Improving a Minibinder against a DUF7344 Domain-Containing Protein from Natrialba

The target is a DUF7344 domain-containing protein from the archaeon Natrialba, and the sequence shown may be only one domain of it. The binder is a minibinder of 73 residues.

Target sequence: MDNWEGMFLDSVYDMLSETRCRYVLYHLNEVEETTVKELARVVTRREQDKPDEDNVTISLIHDHLPRLAGVGVIDYERANGTVETTDRFDPARETIERSKRTELEGGSSSTELTENR

Starting binder sequence: NKYLEIVDEALDLVPDYLKEDEEFKEFKDEIIKAGLSEKALKTMIEYIKNSKNISTAKTALETLKQLIDLKNQ

Folding the sequences together gives this model.
Amino acid sequence: MDNWEGMFLDSVYDMLSETRCRYVLYHLNEVEETTVKELARVVTRREQDKPDEDNVTISLIHDHLPRLAGVGVIDYERANGTVETTDRFDPARETIERSKRTELEGGSSSTELTENR
Amino acid sequence: NKYLEIVDEALDLVPDYLKEDEEFKEFKDEIIKAGLSEKALKTMIEYIKNSKNISTAKTALETLKQLIDLKNQ
């Protein structure tokens, strides 16, 4: 207990150091429950390199989601392909939101003025 | 066809202990039918090659089965 908070925080920063993990965490901060299929679609659209969605799906199933579950921030049900946040996700939310603002919003204040759909 | 050639090349790299596994033999037809991207096939083969025994190789196969199931929805 005495140092588990520090070890948990180290885990949060490790997860945020990887681009794909950040996009997964950003989406989970918004929806709390989702599926592997939805995560793969969201991540594929958000990554600037437009990765292969099958390859994103593989990395989520084999690497990223098991690691996030191992930290305890999500419950990952492989059989159903469902992903839910846990109570342990809550302490990380402010750090995740700060990371999102820096990465997606902080450098492009004028982008909203030129966005035209 | 090119997809079948890629699958054949990928399956040739699979360790012999997995090639003899009955579950893997049955799954080969699923791989052929799925129409996976070349990148996805190569990624899965890399995971299988990094597996040191049949137990961890089957974890990689479960990943592939989940991908195929998702594509069939």

Both the structures and the verdicts on each mutant were computed; no affinity was measured. Each mutant was compared with the running best, the best design found up to that point.

The site on the target combined charged and nonpolar surface. Its helices supplied Val36, Lys37, Asp54, Asn55, Thr57, Ile58, Ile61 and His62, a strand supplied Tyr76, and loops supplied Asp52, Arg78, Ala79 and Asn80. The starting binder met this surface with a loop and its last two helices, the fourth and fifth. At the acidic end, the binder's Ser37 hydrogen-bonded to the target's Asp52, Lys39 lay against Asp52, and Lys71 formed a salt bridge with Asp54. In the nonpolar center, Met44, Tyr47, Thr63 and Leu67 surrounded the target's Ile58. Thr43 hydrogen-bonded to Asn55, Gln66 reached Ile61, Tyr76 and Arg78, and Leu70 covered Val36.

The first mutant carried three changes: S37M in the loop, A40K in the fourth helix and Q73A at the chain's end. It was less likely to bind, by the model, and the running best stayed as it was. Before the changes, Ser37 hydrogen-bonded to the target's Asp52, Ala40 rested on Asp54, and Gln73 made only slight contact with Lys37. The mutant's binding pose was not predicted reliably, so its new contacts cannot be read. Methionine's side chain cannot replace serine's hydrogen bond, which may have contributed, but the three changes were not separated.

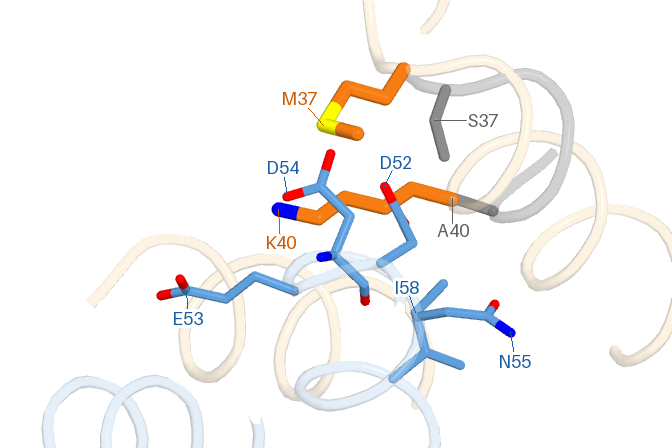
Changes A40K and S37M, laid onto the earlier design's pose, with the old side chains gray, the new ones orange, and the target's Asp52, Glu53, Asp54, Asn55 and Ile58 blue. Dashes in these pictures mark polar contacts in a single prediction; the description keeps to bonds found in a majority of the models.

The next mutant had a single change in the fourth helix, M44I. Its predicted affinity increased, and it became the running best. Met44 had lain against the target's Ile58, and Ile44 did the same. The binder's neighboring Thr43 also came into contact with Ile58 while keeping its hydrogen bond to Asn55. Both residues at position 44 are nonpolar and suit a nonpolar partner, so the added contact from Thr43 is a possible reason for the gain.

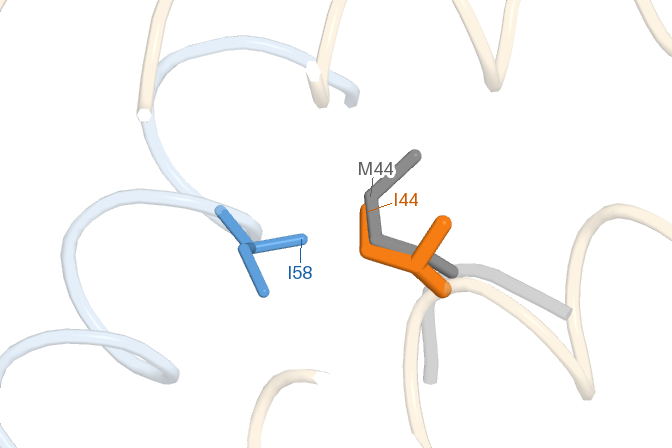
Change M44I beside the target's Ile58.

L70I, near the end of the fifth helix, was then made alone. This mutant was superior to the running best by the score and replaced it. Leu70 had covered the target's Val36; Ile70 kept that contact and added one with Lys37. The two side chains are equally nonpolar and similar in size, so the benefit probably came from the slightly wider contact rather than from a new kind of chemistry.

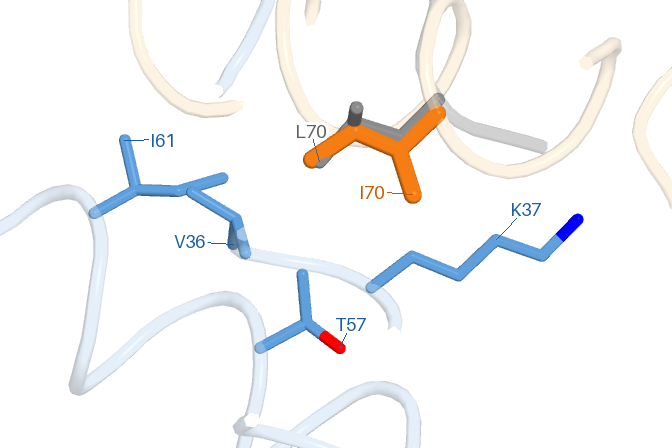
Change L70I with the target's Val36, Lys37, Thr57 and Ile61.

Two changes in the fifth helix followed together, L67I and I70S. The mutant underperformed in silico by a wide margin and was not carried forward. In the running best, Leu67 touched the target's Asp54, Thr57 and Ile58, while Ile70 touched Val36 and Lys37. No dependable pose was predicted for the mutant. Serine is smaller and more polar than isoleucine, so it was probably a poor match for Val36, although the part played by L67I is unknown.

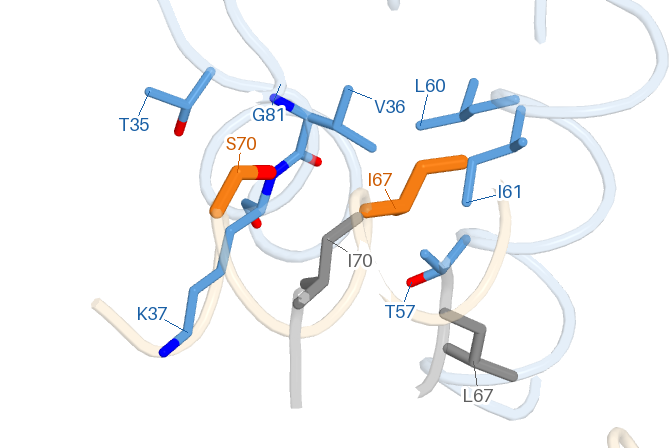
Changes L67I and I70S, laid onto the earlier design's pose, with the target's Thr35, Val36, Lys37, Thr57, Leu60, Ile61 and Gly81.

The next mutant tested A40G by itself, in the fourth helix. Its predicted affinity was about the same, so the running best was kept. Ala40 had rested on the target's Asp54. Gly40, which has only a hydrogen for a side chain, made slight contact with Asp52, Asp54, Asn55 and Ile58. The alanine's methyl group seems to have contributed little here.

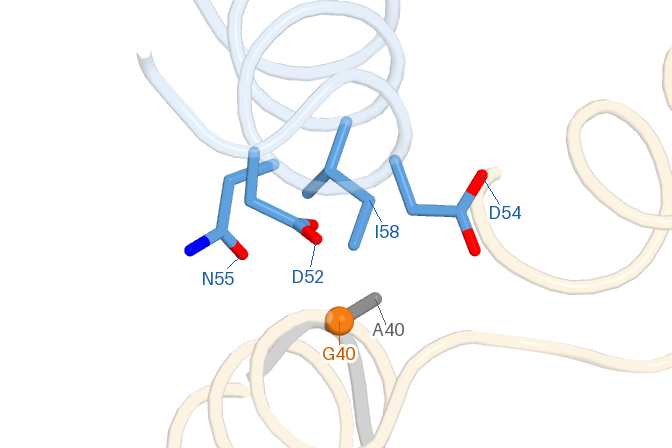
Change A40G with the target's Asp52, Asp54, Asn55 and Ile58.

Position 40 was changed again in a mutant combining A40E with Q73H. It was expected to reduce affinity greatly, and the running best was unchanged. Ala40 had been in contact with the target's Asp54, and Gln73 had only grazed Lys37; the mutant's own contacts were not reliably predicted. Glutamate would bring a negative charge toward an aspartate, but charge alone does not account for the results at this position, since the mutant with positively charged Lys40 also ranked worse. Size is the simpler reading: both side chains are much larger than alanine. Q73H may also have mattered.

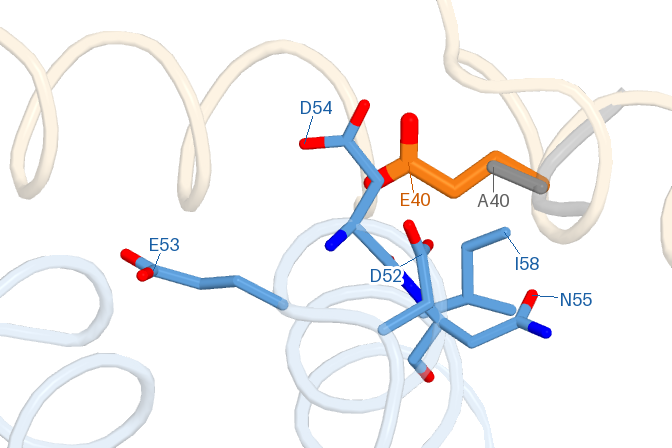
Change A40E, laid onto the earlier design's pose, with the target's Asp52, Glu53, Asp54, Asn55 and Ile58.

S37T, A40F and K58Y were combined next, in the loop, the fourth helix and the fifth helix. The mutant was far inferior by the score, and the running best stayed in place. Ser37 had by now hydrogen-bonded to the target's Asp52, with its backbone bonded to Asp54 as well. Ala40 had touched Asp54, and Lys58 had no steady contact with the target. Once more the mutant lacked a trustworthy pose. Phenylalanine is bulky and aromatic, so crowding at position 40 is a plausible cause, though the combination does not prove it.

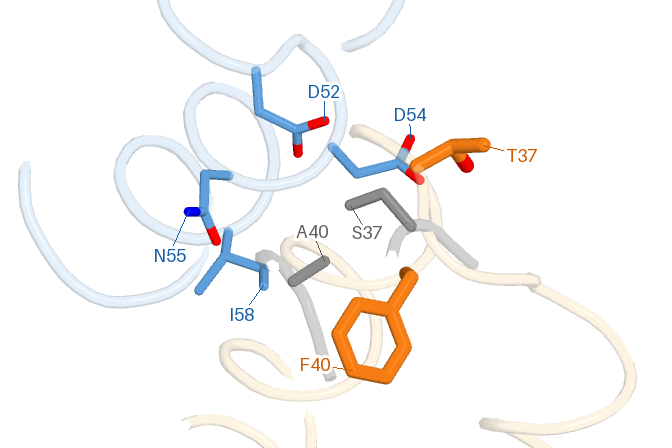
Changes A40F and S37T, laid onto the earlier design's pose, with the target's Asp52, Asp54, Asn55 and Ile58.

A single change, K39H, was made near the start of the fourth helix. The model judged this mutant less likely to bind, and it was set aside. Lys39 had lain against the target's Asp52, whereas His39 lay against Asn55 instead, and the binder's Ser37 lost its packing against Asp54. Lysine is positively charged and histidine is mostly neutral at neutral pH, so weaker attraction to Asp52 probably explains some of the loss.

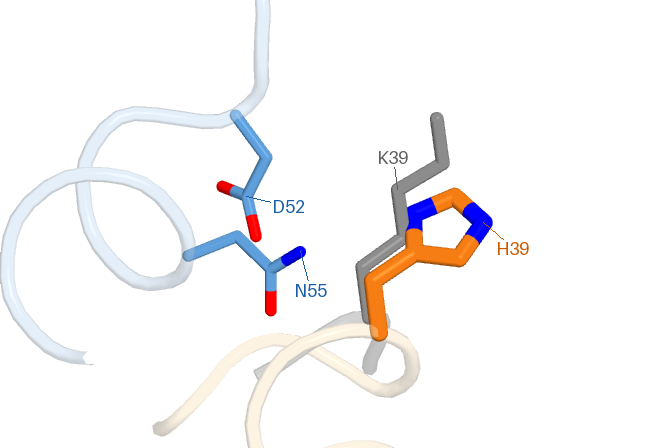
Change K39H with the target's Asp52 and Asn55.

The next mutant brought together F27L in the third helix and T59S and Q66E in the fifth. It outperformed the running best in silico and took its place. Neither residue at position 27 made steady contact with the target, and both Thr59 and Ser59 only brushed His62. Gln66 had touched Ile61 and Arg78 and hydrogen-bonded to Tyr76 and Arg78. Glu66 kept the contacts with Ile61 and Tyr76 and formed a salt bridge with Arg78. That pairing of opposite charges is the likeliest source of the gain, but the other two changes were not tested apart from it.

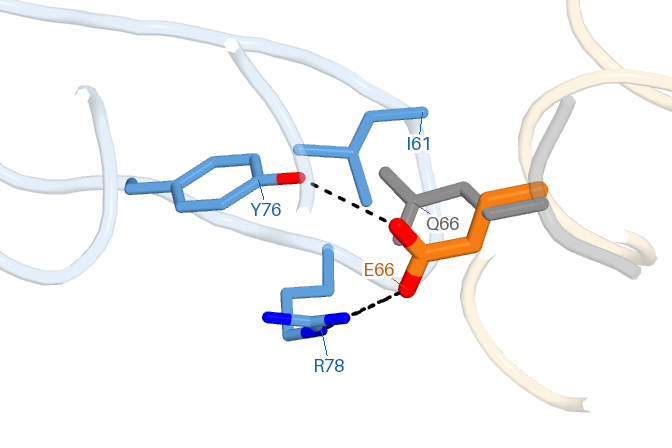
Change Q66E with the target's Ile61, Tyr76 and Arg78.

T43V, S59V and E66D were then combined, the first in the fourth helix and the others in the fifth. Predicted affinity decreased sharply, so none was carried forward. Thr43 had hydrogen-bonded to the target's Asn55 and touched Ile58, Ser59 had lightly met His62, and Glu66 had held Arg78 and Tyr76. The mutant's contacts could not be determined with confidence. Aspartate keeps glutamate's charge on a shorter side chain, while valine has no hydroxyl with which to bond to Asn55. Losing that bond may have hurt, but the changes cannot be ranked against one another.

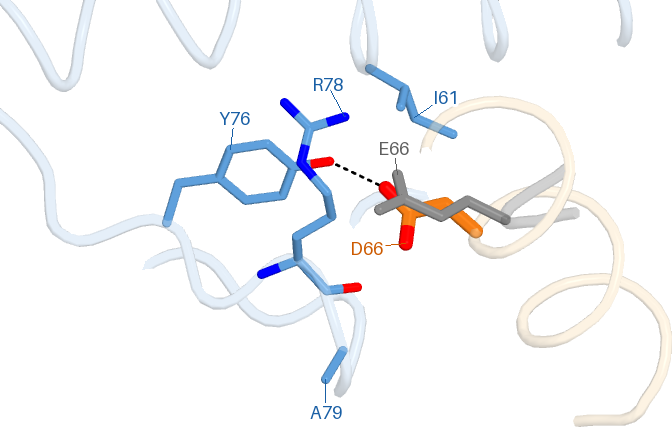
Change E66D with the target's Ile61, Tyr76, Arg78 and Ala79.

Two changes in the fourth helix came next, A40G again and Y47L. This mutant was expected to enhance affinity and became the running best. Gly40 again made only light contact with Asp52, Asp54, Asn55 and Ile58. Tyr47 had touched the target's Ile58 and His62, and Leu47 kept only His62. Meanwhile, the binder's Ser37 gained a side-chain hydrogen bond to Asp54, which may have offset the lost contact. A40G alone had made little difference in an earlier design, but that does not show that Y47L deserves the credit.

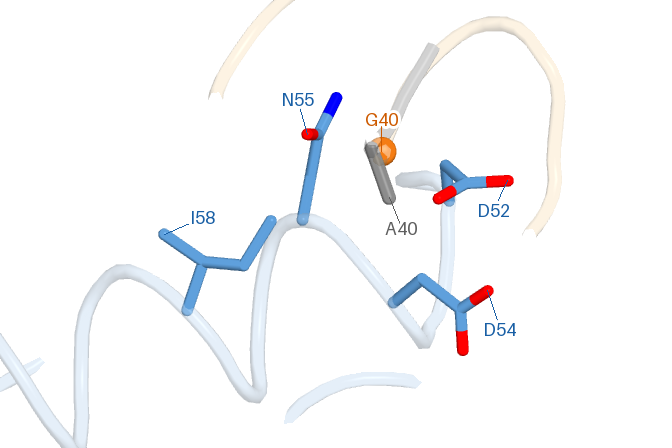
Change A40G with the target's Asp52, Asp54, Asn55 and Ile58.

L36I and S37A in the loop were joined by K39R in the fourth helix. The result was much less likely to bind, by the model, and the running best remained. Position 36 touched the target's Asp54 only lightly before and after. Ser37 had hydrogen-bonded through its side chain to Asp52 and Asp54; Ala37 kept only the backbone bond to Asp54 and some packing there. Arg39 formed a salt bridge with Asp52, yet the mutant still ranked far lower. Alanine has no hydroxyl, so the missing side-chain bonds are a reasonable suspect, but not an isolated one.

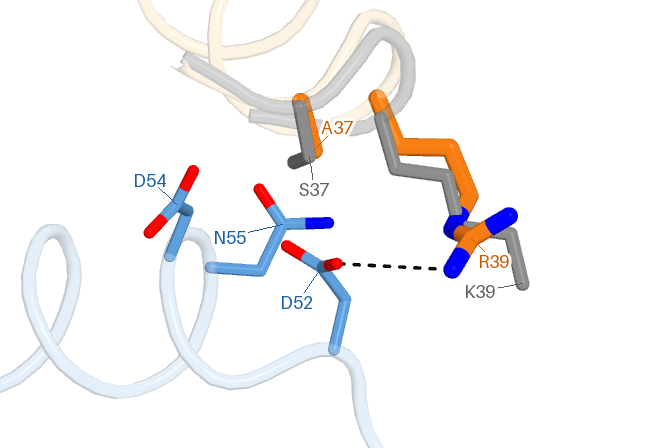
Changes S37A and K39R with the target's Asp52, Asp54 and Asn55.

The next mutant contained K39L and I44M in the fourth helix and L67P in the fifth. It was greatly inferior by the score and was discarded. Lys39 had faced the target's Asp52, Ile44 had met Ile58, and Leu67 had touched Asp54, Thr57 and Ile58. The mutant's pose was too uncertain to show what replaced them. Proline commonly disrupts helices, which makes L67P a likely contributor, but Leu39 also gave up a positive charge, and the effects were not separated.

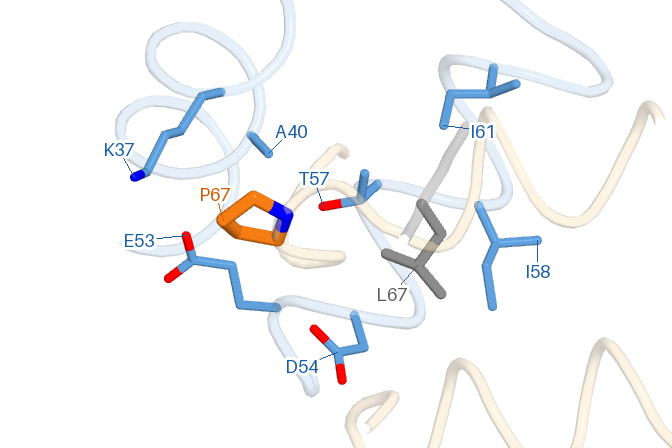
Change L67P, laid onto the earlier design's pose, with the target's Lys37, Ala40, Glu53, Asp54, Thr57, Ile58 and Ile61.

G35N, L36Y and S59D were made together, two in the loop and one in the fifth helix. The mutant underperformed the running best in silico by a large margin, and nothing was carried forward. Gly35 and Leu36 had only skimmed the target's Asp54, and Ser59 had done the same with His62. With no dependable pose for the mutant, the contacts do not explain so large a drop. Added bulk at positions 35 and 36 may have disturbed the loop.

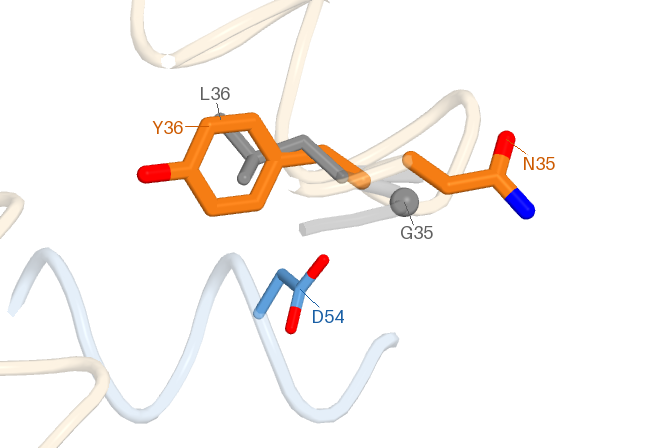
Changes L36Y and G35N, laid onto the earlier design's pose, with the target's Asp54.

The mutant that followed combined D29E in the third helix with K58Y and D69K in the fifth. Its predicted affinity increased, and it became the running best. Positions 29 and 58 had no steady contact with the target before or after. Asp69 had none either, but the side chain of Lys69 hydrogen-bonded to the backbone of the target's Ala79. This new bond is the only visible reason for the gain, though the other changes may have acted in ways the contacts do not show.

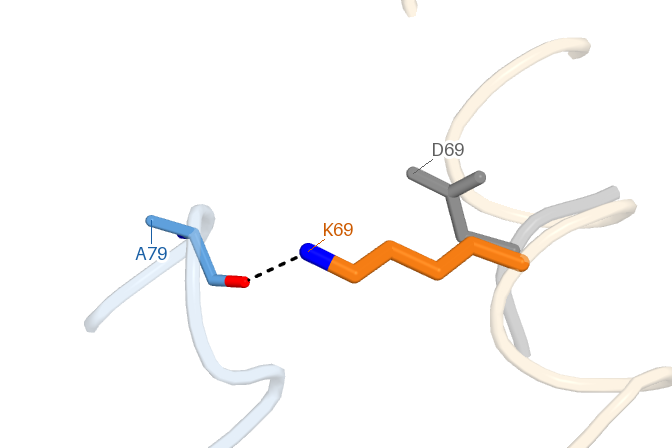
Change D69K with the target's Ala79.

L47Y then restored tyrosine in the fourth helix, as a single change. The mutant was about level with the running best by the score, so Leu47 was kept. Leu47 had touched the target's His62; Tyr47 touched both Ile58 and His62. Here the extra contact brought no clear predicted benefit, which suggests that either a nonpolar or an aromatic side chain can serve at this position.

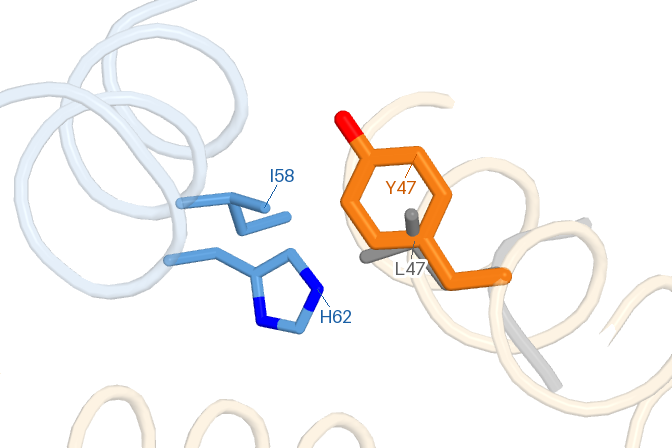
Change L47Y with the target's Ile58 and His62.

The overall best was therefore the mutant that introduced D29E, K58Y and D69K on top of the earlier gains. It was far superior to the starting design by the score, and its interface was predicted with confidence.

Final binder sequence: NKYLEIVDEALDLVPDYLKEDEEFKELKEEIIKAGLSEKGLKTIIELIKNSKNISTAYSALETLKELIKIKNQ

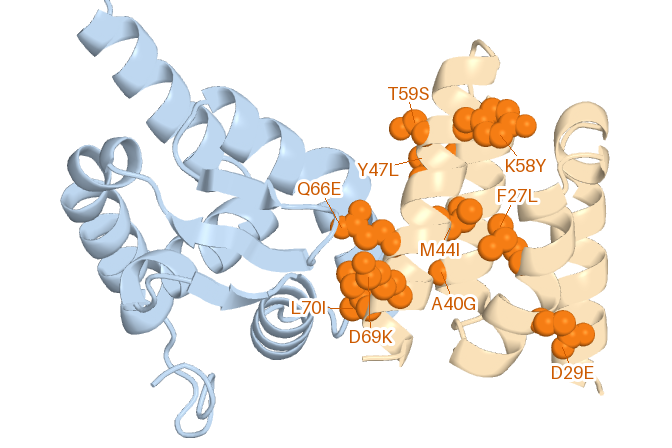
The whole final complex, with the target pale blue, the binder pale orange, and the side chains that differ from the start shown as orange spheres.

Taken together, the predictions favor a binder that matches three neighboring kinds of surface on this target. At the acidic end, around the target's Asp52 and Asp54, they favor serine at position 37 and lysine at 39 and 71. Every mutant that replaced Ser37 ranked lower, though always with other changes present. Histidine at 39 was worse on its own; arginine and leucine appeared only in losing combinations, so arginine itself is not ruled out. Lys71 was never varied, and its value is inferred from its salt bridge with Asp54.

Position 40, facing the same acidic patch, is best kept small. Alanine and glycine ranked alike when compared directly, while lysine, glutamate and phenylalanine all appeared in mutants that ranked lower.

In the center, the target's Ile58, Ile61 and His62 call for nonpolar contact. Isoleucine was favored over methionine at 44 and over leucine at 70, each as a single change. Leucine and tyrosine were nearly equal at 47. Leucine is the safe choice at 67, where isoleucine and proline occurred only in losing combinations. Threonine at 43 and 63 adds hydrogen bonds to Asn55 and His62, respectively; valine at 43 ranked lower, but not in isolation.

At the far edge, glutamate at 66 suits Arg78 and Tyr76, and lysine at 69 can reach the backbone of Ala79. Both arrived in winning combinations, so their individual shares remain uncertain. The predictions advise against a polar residue such as serine at 70, bulk at 40, and proline within the fifth helix, with the caution that each of these was tested only alongside other changes.